Fitting a nanobody to a MaoC-like domain-containing protein

How does a binder cover hydrophobic side chains while accommodating the acids that lie among them? Nonpolar groups gain from leaving water, whereas buried carboxylates need new partners. That is the problem posed by a largely helical site on our target, a MaoC-like domain-containing protein from Pseudomonadota. All structures here are computed, and every effect on binding is a prediction that no experiment has checked.

Target sequence: MTQPLPPIRIGDTLPACEIRITQDMIDVYAAISGDFNPIHVDAQVAAASAFGGTIAHGCIPMEPVFQSIMRWRNSEALPPDTAIRLRYRAPSRPGDVIRSEASVRSERQLEGRRLIEIGFVCLNQRDERVIDGECELTP

Starting nanobody: QLQLVESGGGLVQAGGSMRLSCAASGFTEDAELGWHRQAPGKQRELVAKIFLSPPHYDDSVKGRFTISRDNTKNTVYLQMNSLKVEDTAVYYCAALVAEDGVPSRYWGQGTQVTVSS

Co-folded model of the target and the binder:
């Protein structure tokens, strides 16, 4: 550890991050995860579905939150034992731009460790919530 | 044109550090980038990969190796610390893309890493 990070304060906002979702991204994620559900990767099946087209796997629109945390901590990894609770509100589609809005909600001490709670929302280009949630991490 | 070019390999003593770089010309943020290695007499194995956060690591290198990417330079890196003789291998940069919905994997030429005791 070569440099200390700034103090963390309740109400601090994390850097906003965004991702543009593409079908190529969805297809690569399918190959990585092994999740080839046709609603993600089969344009004909997805078009006939209630979604009317392909949709992203659930973790893709979460990426801006992960980037926000890593940028905030100046790290290429999430803090160890980071716990995430999230709620999916809407599907994300090719062409959507998903951005994060996240802030420090609270802190507590547990066994001499400082635990930070981050609240977050992911919004699309129409300002619709696609995800909201919380994470708890050790800074 | 799509091209992967590794650099940074060489000879290093056990316990030492080395950083590999891979110029990933023509690839976009939609590609998964990664490092694989092949030791003498063994099959090529995954070392680390990065697409979305967090990166993924083989268990044998967790805590010692770090993969990162710089999309502004189209470059992926592998920082290797606490090197062991068993890390000796040819290290290959790899990319996974989707071409019209079909996954395609691309490989670099490889760079030799030799860890002496």
């Amino acid at each position: 550890m070569t440099q200390p990070l700034p103090p963390i304060r309740i109400g601090d906002t994390l850097p906003a991050c965004e991702i543009r979702i593409t079908q190529d991204m969805i297809d690569v994620y399918a190959a990585i995860s092994g999740d080839f559900n046709p609603i993600h990767v089969d344009a004909q099946v997805a078009a006939a579905s209630a979604f009317g087209g392909t949709i992203a796997h659930g973790c893709i629109p979460m990426e801006p939150v992960f980037q926000s945390i890593m940028r905030w901590r100046n790290s290429e990894a999430l803090p160890p034992d980071t716990a995430i609770r999230l709620r999916y509100r809407a599907p994300s589609r090719p062409g959507d731009v998903i951005r994060s809005e996240a802030s420090v909600r609270s802190e507590r001490q547990l066994e001499g460790r400082r635990l930070i709670e981050i609240g977050f929302v992911c919004l699309n280009q129409r300002d619709e919530r696609v995800i909201d949630g919380e994470c708890e991490l050790t800074p | 044109q799509l091209q992967l070019v590794e650099s940074g390999g060489g000879l290093v003593q056990a316990g030492g550090s080395m950083r590999l770089s891979c110029a990933a010309s023509g690839f976009t943020e939609d590609a998964e980038l990664g490092w694989h290695r092949q030791a003498p007499g063994k099959q090529r194995e995954l070392v680390a990969k990065i697409f979305l956060s967090p990166p993924h690591y083989d268990d044998s290198v967790k805590g010692r190796f770090t993969i990162s990417r710089d999309n502004t330079k189209n470059t992926v890196y592998l920082q290797m610390n606490s090197l062991k003789v068993e890390d000796t291998a040819v290290y290959y940069c790899a990319a996974l893309v989707a071409e019209d919905g079909v996954p395609s994997r691309y490989w670099g030429q490889g760079t030799q890493v030799t860890v002496s005791s």

Residues are numbered sequentially along each chain, with no antibody numbering scheme. Every swap is in the nanobody, and each mutant is compared with the baseline, the best design so far.

Problem. What does K49I do, replacing a charged CDR2 side chain with a hydrophobic one?

Solution. K49I is expected to reduce affinity. The lysine only grazes target I32, and with isoleucine the nanobody has no reliable modeled placement. So marginal a contact does not explain the loss. We keep K49.

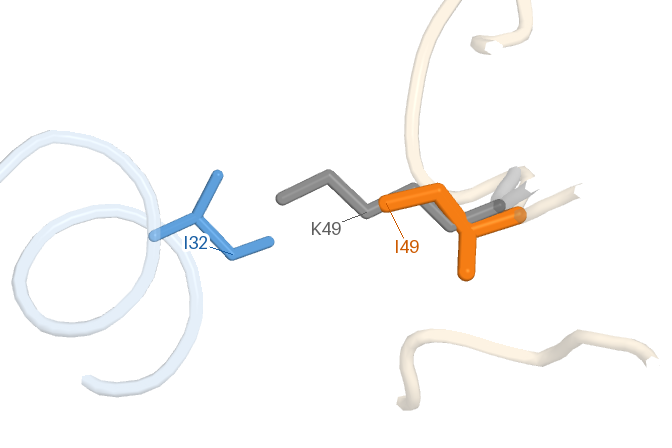
K49I beside target I32, with the old side chain in gray, the new one in orange and the target residue in blue. Here and below, any dashes link polar atoms that lie close in one sampled model; the text follows the consensus of the predictions, so the two can differ.

Problem. Does D30Y, an aromatic ring for an acid in CDR1, change the picture?

Solution. D30Y leaves predicted affinity about the same. The aspartate hydrogen-bonds to target T22 and rests against target D24 and M25, which puts two negative charges close together. Tyrosine retains only the M25 contact. Relief from repulsion may offset the lost hydrogen bond, and the baseline stands.

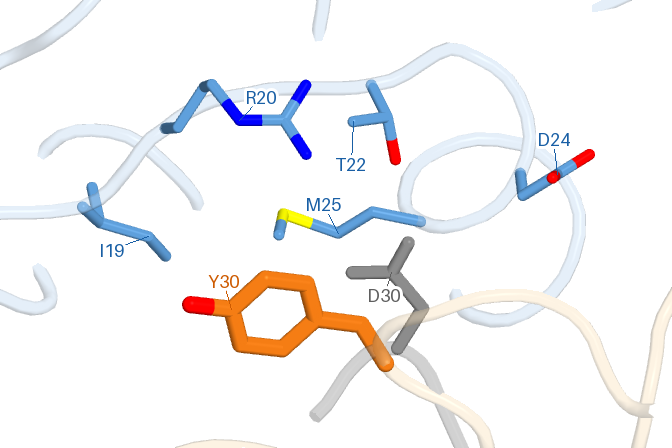
D30Y with target I19, R20, T22, D24 and M25.

Problem. What follows from F51M, which trades a CDR2 ring for a flexible chain?

Solution. The F51M mutant is a far poorer predicted binder. Phenylalanine lies against target M25, V28, Y29 and I32, a hydrophobic stripe along one helix. With methionine, no dependable binding arrangement emerges. Methionine is also nonpolar, but it may lack the broad, rigid face needed to span that stripe. F51 stays.

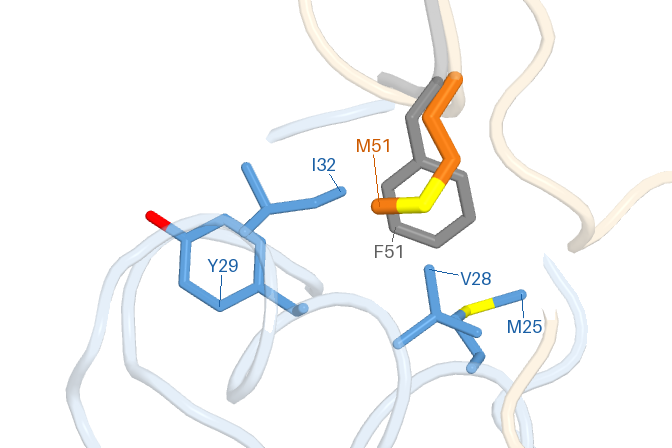
F51M laid onto the earlier design's pose, with target M25, V28, Y29 and I32.

Problem. Next door in CDR2, how does L52N fare, similar in size but polar?

Solution. L52N is computed to be strongly unfavorable. Leucine sits against target I60 and E63, while the asparagine mutant cannot be placed with confidence. An amide here would plausibly give up water without finding adequate hydrogen bonds in return. We retain leucine.

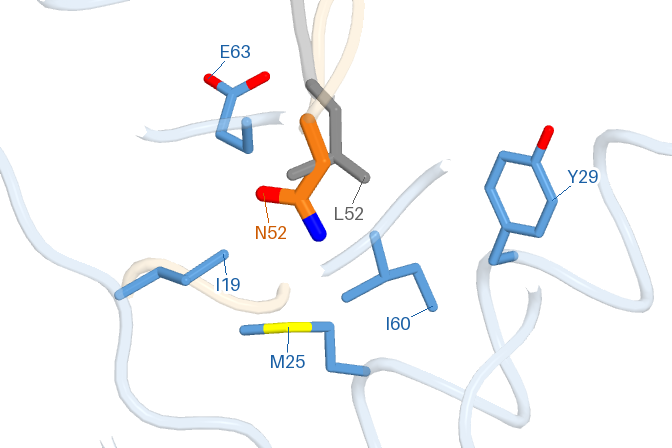
L52N overlaid on the earlier design's pose, among target I19, M25, Y29, I60 and E63.

Problem. What happens when E29G removes an acidic side chain from CDR1?

Solution. E29G is expected to enhance affinity, and this mutant becomes the baseline. Neither glutamate nor glycine holds a persistent contact with the target, so contacts offer no explanation. Shedding negative charge may help against an acidic site, or glycine may let the loop adopt a more suitable shape.

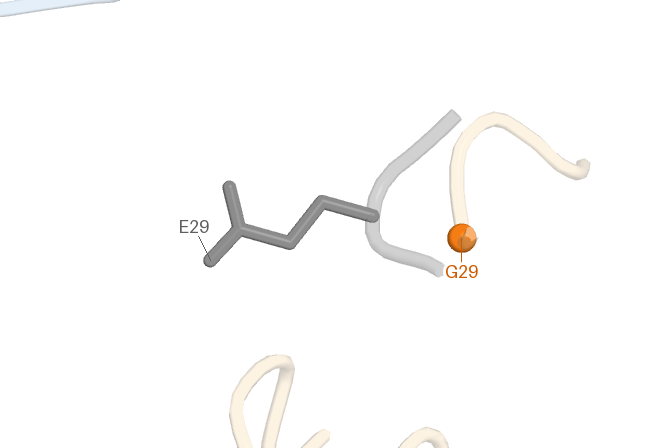
E29G, with no target residue near enough to draw.

Problem. On this new baseline, what is the effect of F51L, a branched hydrocarbon for the ring?

Solution. With F51L, the nanobody is expected to be a much weaker binder. Where phenylalanine covers target M25, V28, Y29 and I32, leucine yields no trustworthy model of the complex. Both methionine and leucine fall short, suggesting that the ring's size and flatness matter beyond hydrophobicity. The swap is dropped.

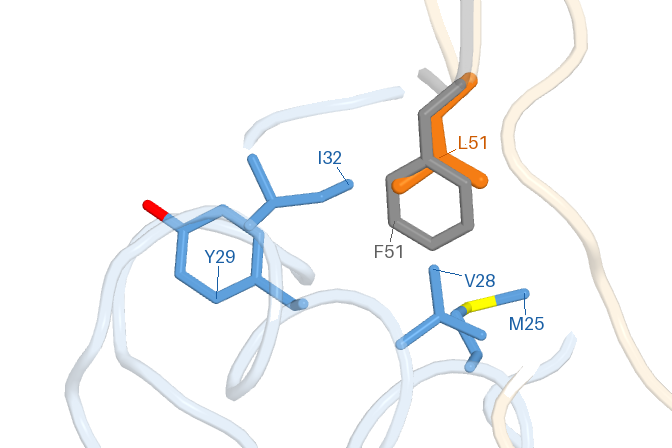
F51L superimposed on the earlier design's pose, facing target M25, V28, Y29 and I32.

Problem. How does CDR2 respond to P55T, which exchanges proline for a small polar residue?

Solution. P55T gives a far better predicted binder and joins E29G in the baseline. Proline brushes target M70 and E76, and threonine makes no lasting contact, but other residues change partners. In the binder's framework, R19 gains a salt bridge and S68 a hydrogen bond, both with target E76. Binder L52 trades its contact with target I60 for one with M25, and binder D30 no longer sits against the like charge of target D24. Since proline restricts the backbone, removing it may let the nanobody settle into a better fit.

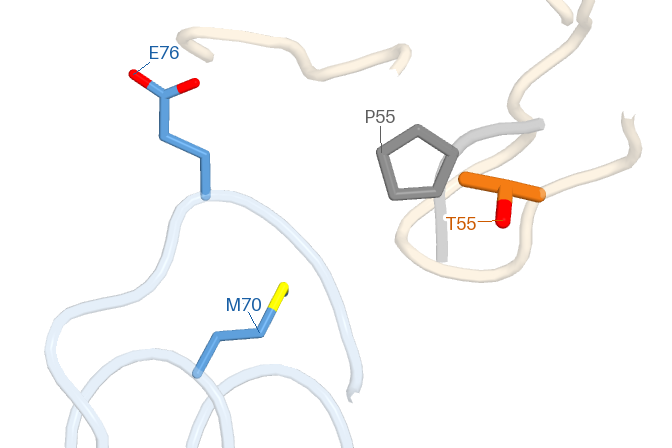
P55T near target M70 and E76.

Problem. What comes of reversing a charge in CDR3 with E99K?

Solution. E99K is computed to be roughly neutral and is not adopted. Neither side chain engages the target steadily, although binder L52 picks up a contact with target I19. Making the binder more positive is apparently not enough, even at an acidic site.

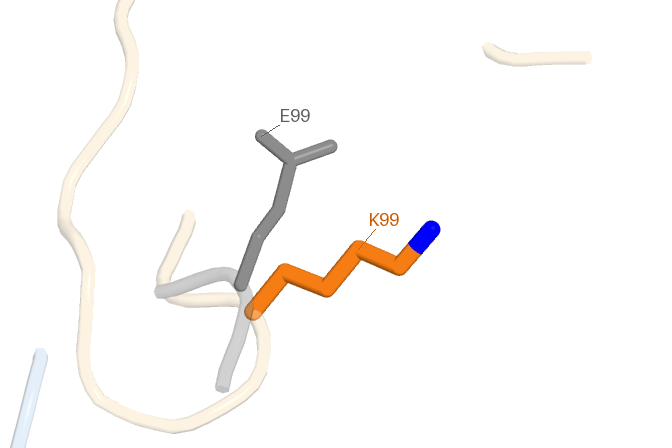
E99K, with no target residue within drawing range.

Problem. How does L52V compare, keeping this CDR2 position hydrophobic but shortening it?

Solution. L52V is expected to reduce affinity sharply. In the current baseline, leucine touches target M25 and E63; with valine, the nanobody's placement is uncertain. Valine is a carbon shorter and branches nearer the backbone, so reach and shape probably count here along with nonpolar character. L52 remains.

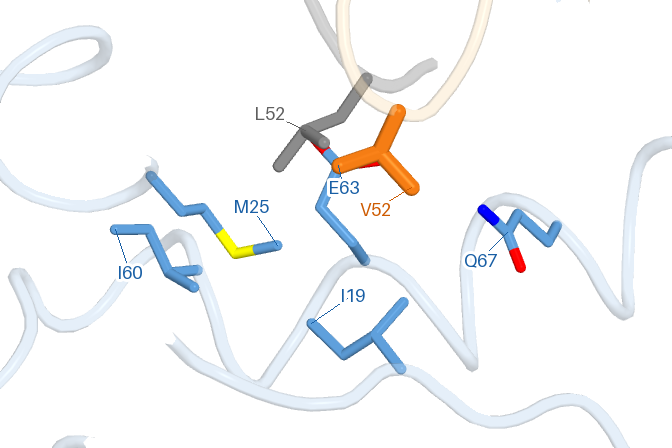
L52V with target I19, M25, I60, E63 and Q67.

Problem. What does V97T do by putting a hydroxyl in place of a methyl in CDR3?

Solution. The V97T mutant is a comparable predicted binder, so the baseline holds. Both side chains only skim target V28, which may be why polarity matters little. Elsewhere, binder A98 gains contact with target V28 while binder D30 again approaches the negative charge of target D24, changes that could cancel.

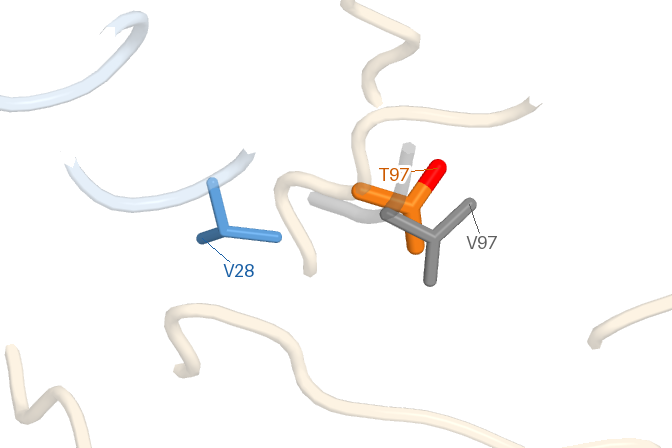
V97T next to target V28.

Problem. With target E63 nearby, what should we expect from the positive charge of L52K?

Solution. L52K makes a much poorer predicted binder and is set aside. Leucine's packing against target M25 and E63 gives way to a complex too uncertain to interpret. Burying a charge may cost more than a neighboring acid repays. Asparagine, valine and lysine together point to a need for leucine's particular hydrophobic shape.

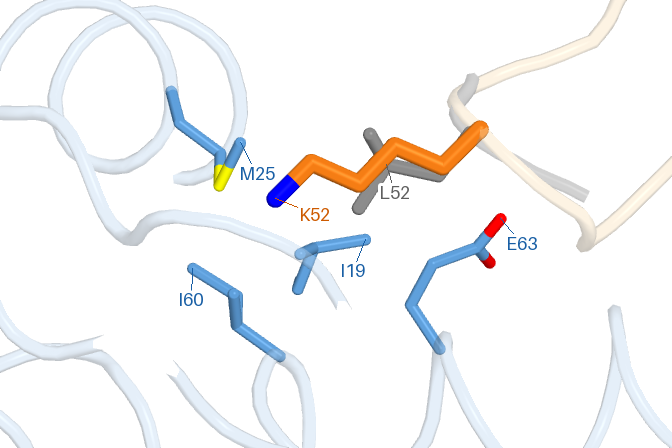
L52K placed on the earlier design's pose, with target I19, M25, I60 and E63.

Problem. What is the result of S53Q, a longer polar side chain in CDR2?

Solution. S53Q is computed to be unfavorable. Serine hydrogen-bonds to target E63 through both backbone and side chain, and leans on target F66. Glutamine keeps the backbone bond and the F66 contact and reaches target M70 and L78, but loses the side-chain bond. Binder P54 also leaves target F66, and binder L52 shifts from target M25 to I60. The added packing seems not to repay these disturbances, so serine stays.

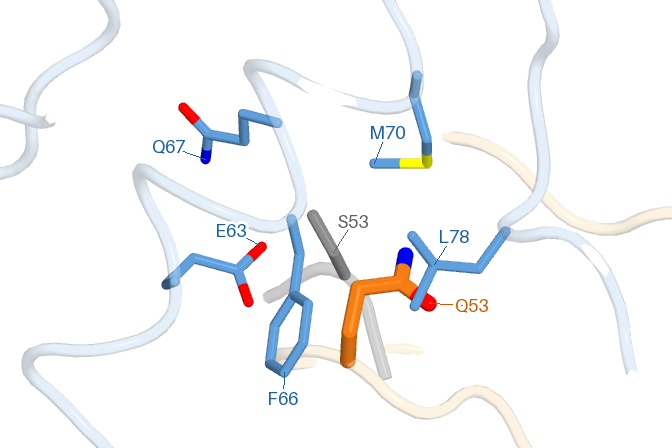
S53Q among target E63, F66, Q67, M70 and L78.

Problem. Does the extra carbon of V102I in CDR3 make a difference?

Solution. Expected affinity is essentially unchanged by V102I. Neither residue stays in touch with the target, so the added bulk presumably has nothing to press against. We continue with valine.

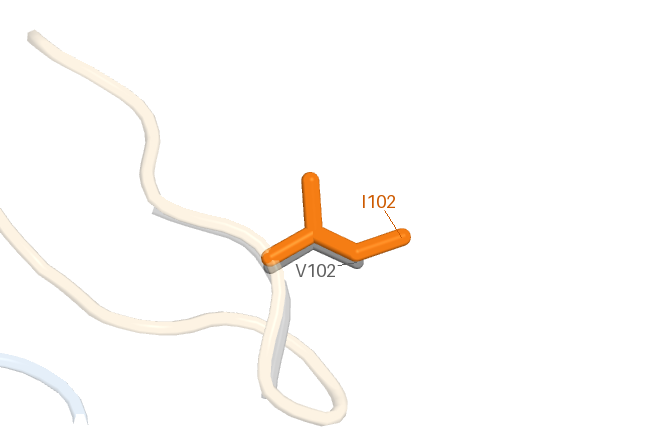
V102I, with no target residue close enough to show.

Problem. How does E32N behave, turning a CDR1 acid into a shorter, neutral amide?

Solution. The E32N mutant is expected to be a far weaker binder and is not carried forward. Binder E32 lies against target I32, whereas asparagine leaves the binding geometry unresolved. Glutamate's longer stem may supply that packing, or its charge may support the binder's own loops. This swap cannot separate the two possibilities.

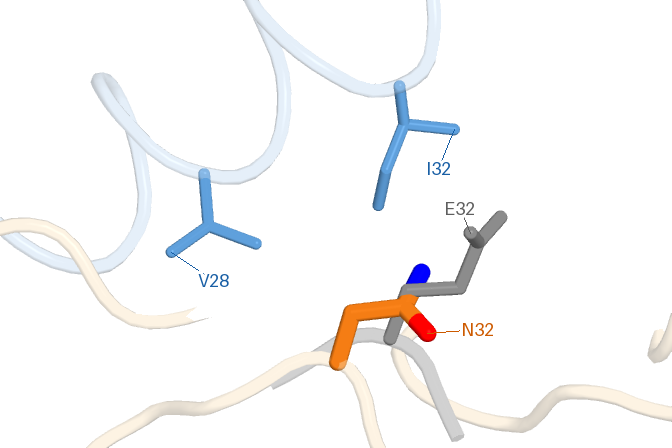
The binder's E32N swap beside target V28 and I32.

Problem. What happens when G101P constrains the CDR3 backbone?

Solution. G101P produces a poorer predicted binder. Glycine makes glancing contact with target D27, and proline has no regular partner. Binder A98 moves from target D27 to D24, and binder L52 loses target M25. A stiffer loop may nudge the whole interface out of position, and we keep glycine.

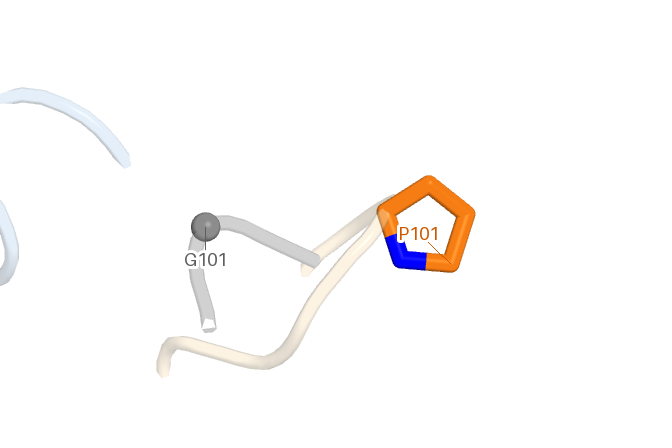
G101P with the old binder laid onto the new pose and no target residue near enough to draw.

Problem. What does S53R do, offering target E63 a long, positively charged neighbor?

Solution. S53R is computed to be highly unfavorable, and the baseline is unchanged. Arginine forms a salt bridge with target E63 and contacts target F66 and M70, but both of serine's hydrogen bonds disappear. So do the links from binder R19 and S68 to target E76, and from binder P54 to target F66. As with glutamine, a larger residue appears to disrupt the close fit that serine allows.

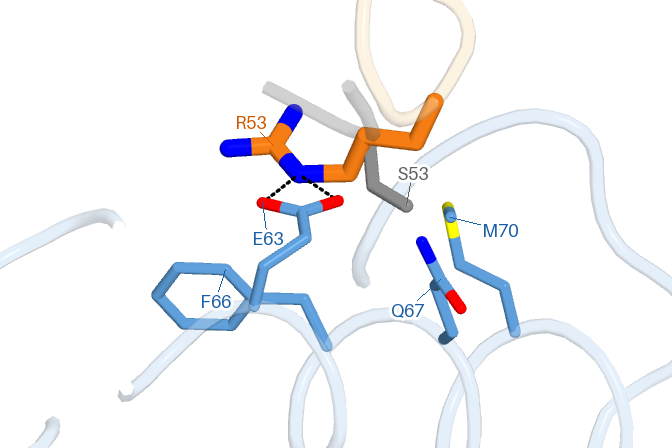
S53R with target E63, F66, Q67 and M70.

The best design overall is E29G+P55T, a far better predicted binder than the starting nanobody, with an interface modeled at moderate confidence.

Final nanobody: QLQLVESGGGLVQAGGSMRLSCAASGFTGDAELGWHRQAPGKQRELVAKIFLSPTHYDDSVKGRFTISRDNTKNTVYLQMNSLKVEDTAVYYCAALVAEDGVPSRYWGQGTQVTVSS

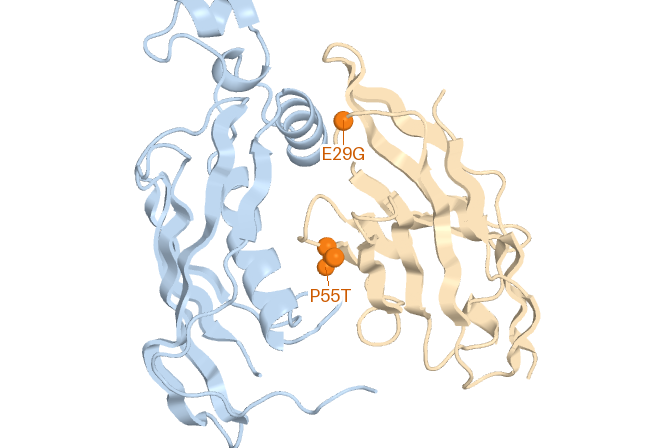
The final complex, with the target in pale blue, the binder in pale orange and the side chains that differ from the start as orange spheres.

What, then, does this target want? The predictions favor a CDR2 core with an aromatic F51 across target M25, V28, Y29 and I32, a leucine at 52 against target M25 and E63, and a small S53 that hydrogen-bonds to target E63 through backbone and hydroxyl. They also favor keeping binder E32 against target I32. Around that core, binder R19 and S68 engage target E76, binder D30 bonds to target T22, and binder P54, A98 and P103 rest on target F66, D27 and A31, respectively.

The models prefer glycine at binder position 29 and threonine at 55, although neither steadily touches the target. They argue against aliphatic substitutes for F51, shorter or polar replacements for L52, long side chains at 53, asparagine at 32, isoleucine at 49 and proline at 101. Adding positive charge merely because the site is acidic brings no predicted gain at any position tried.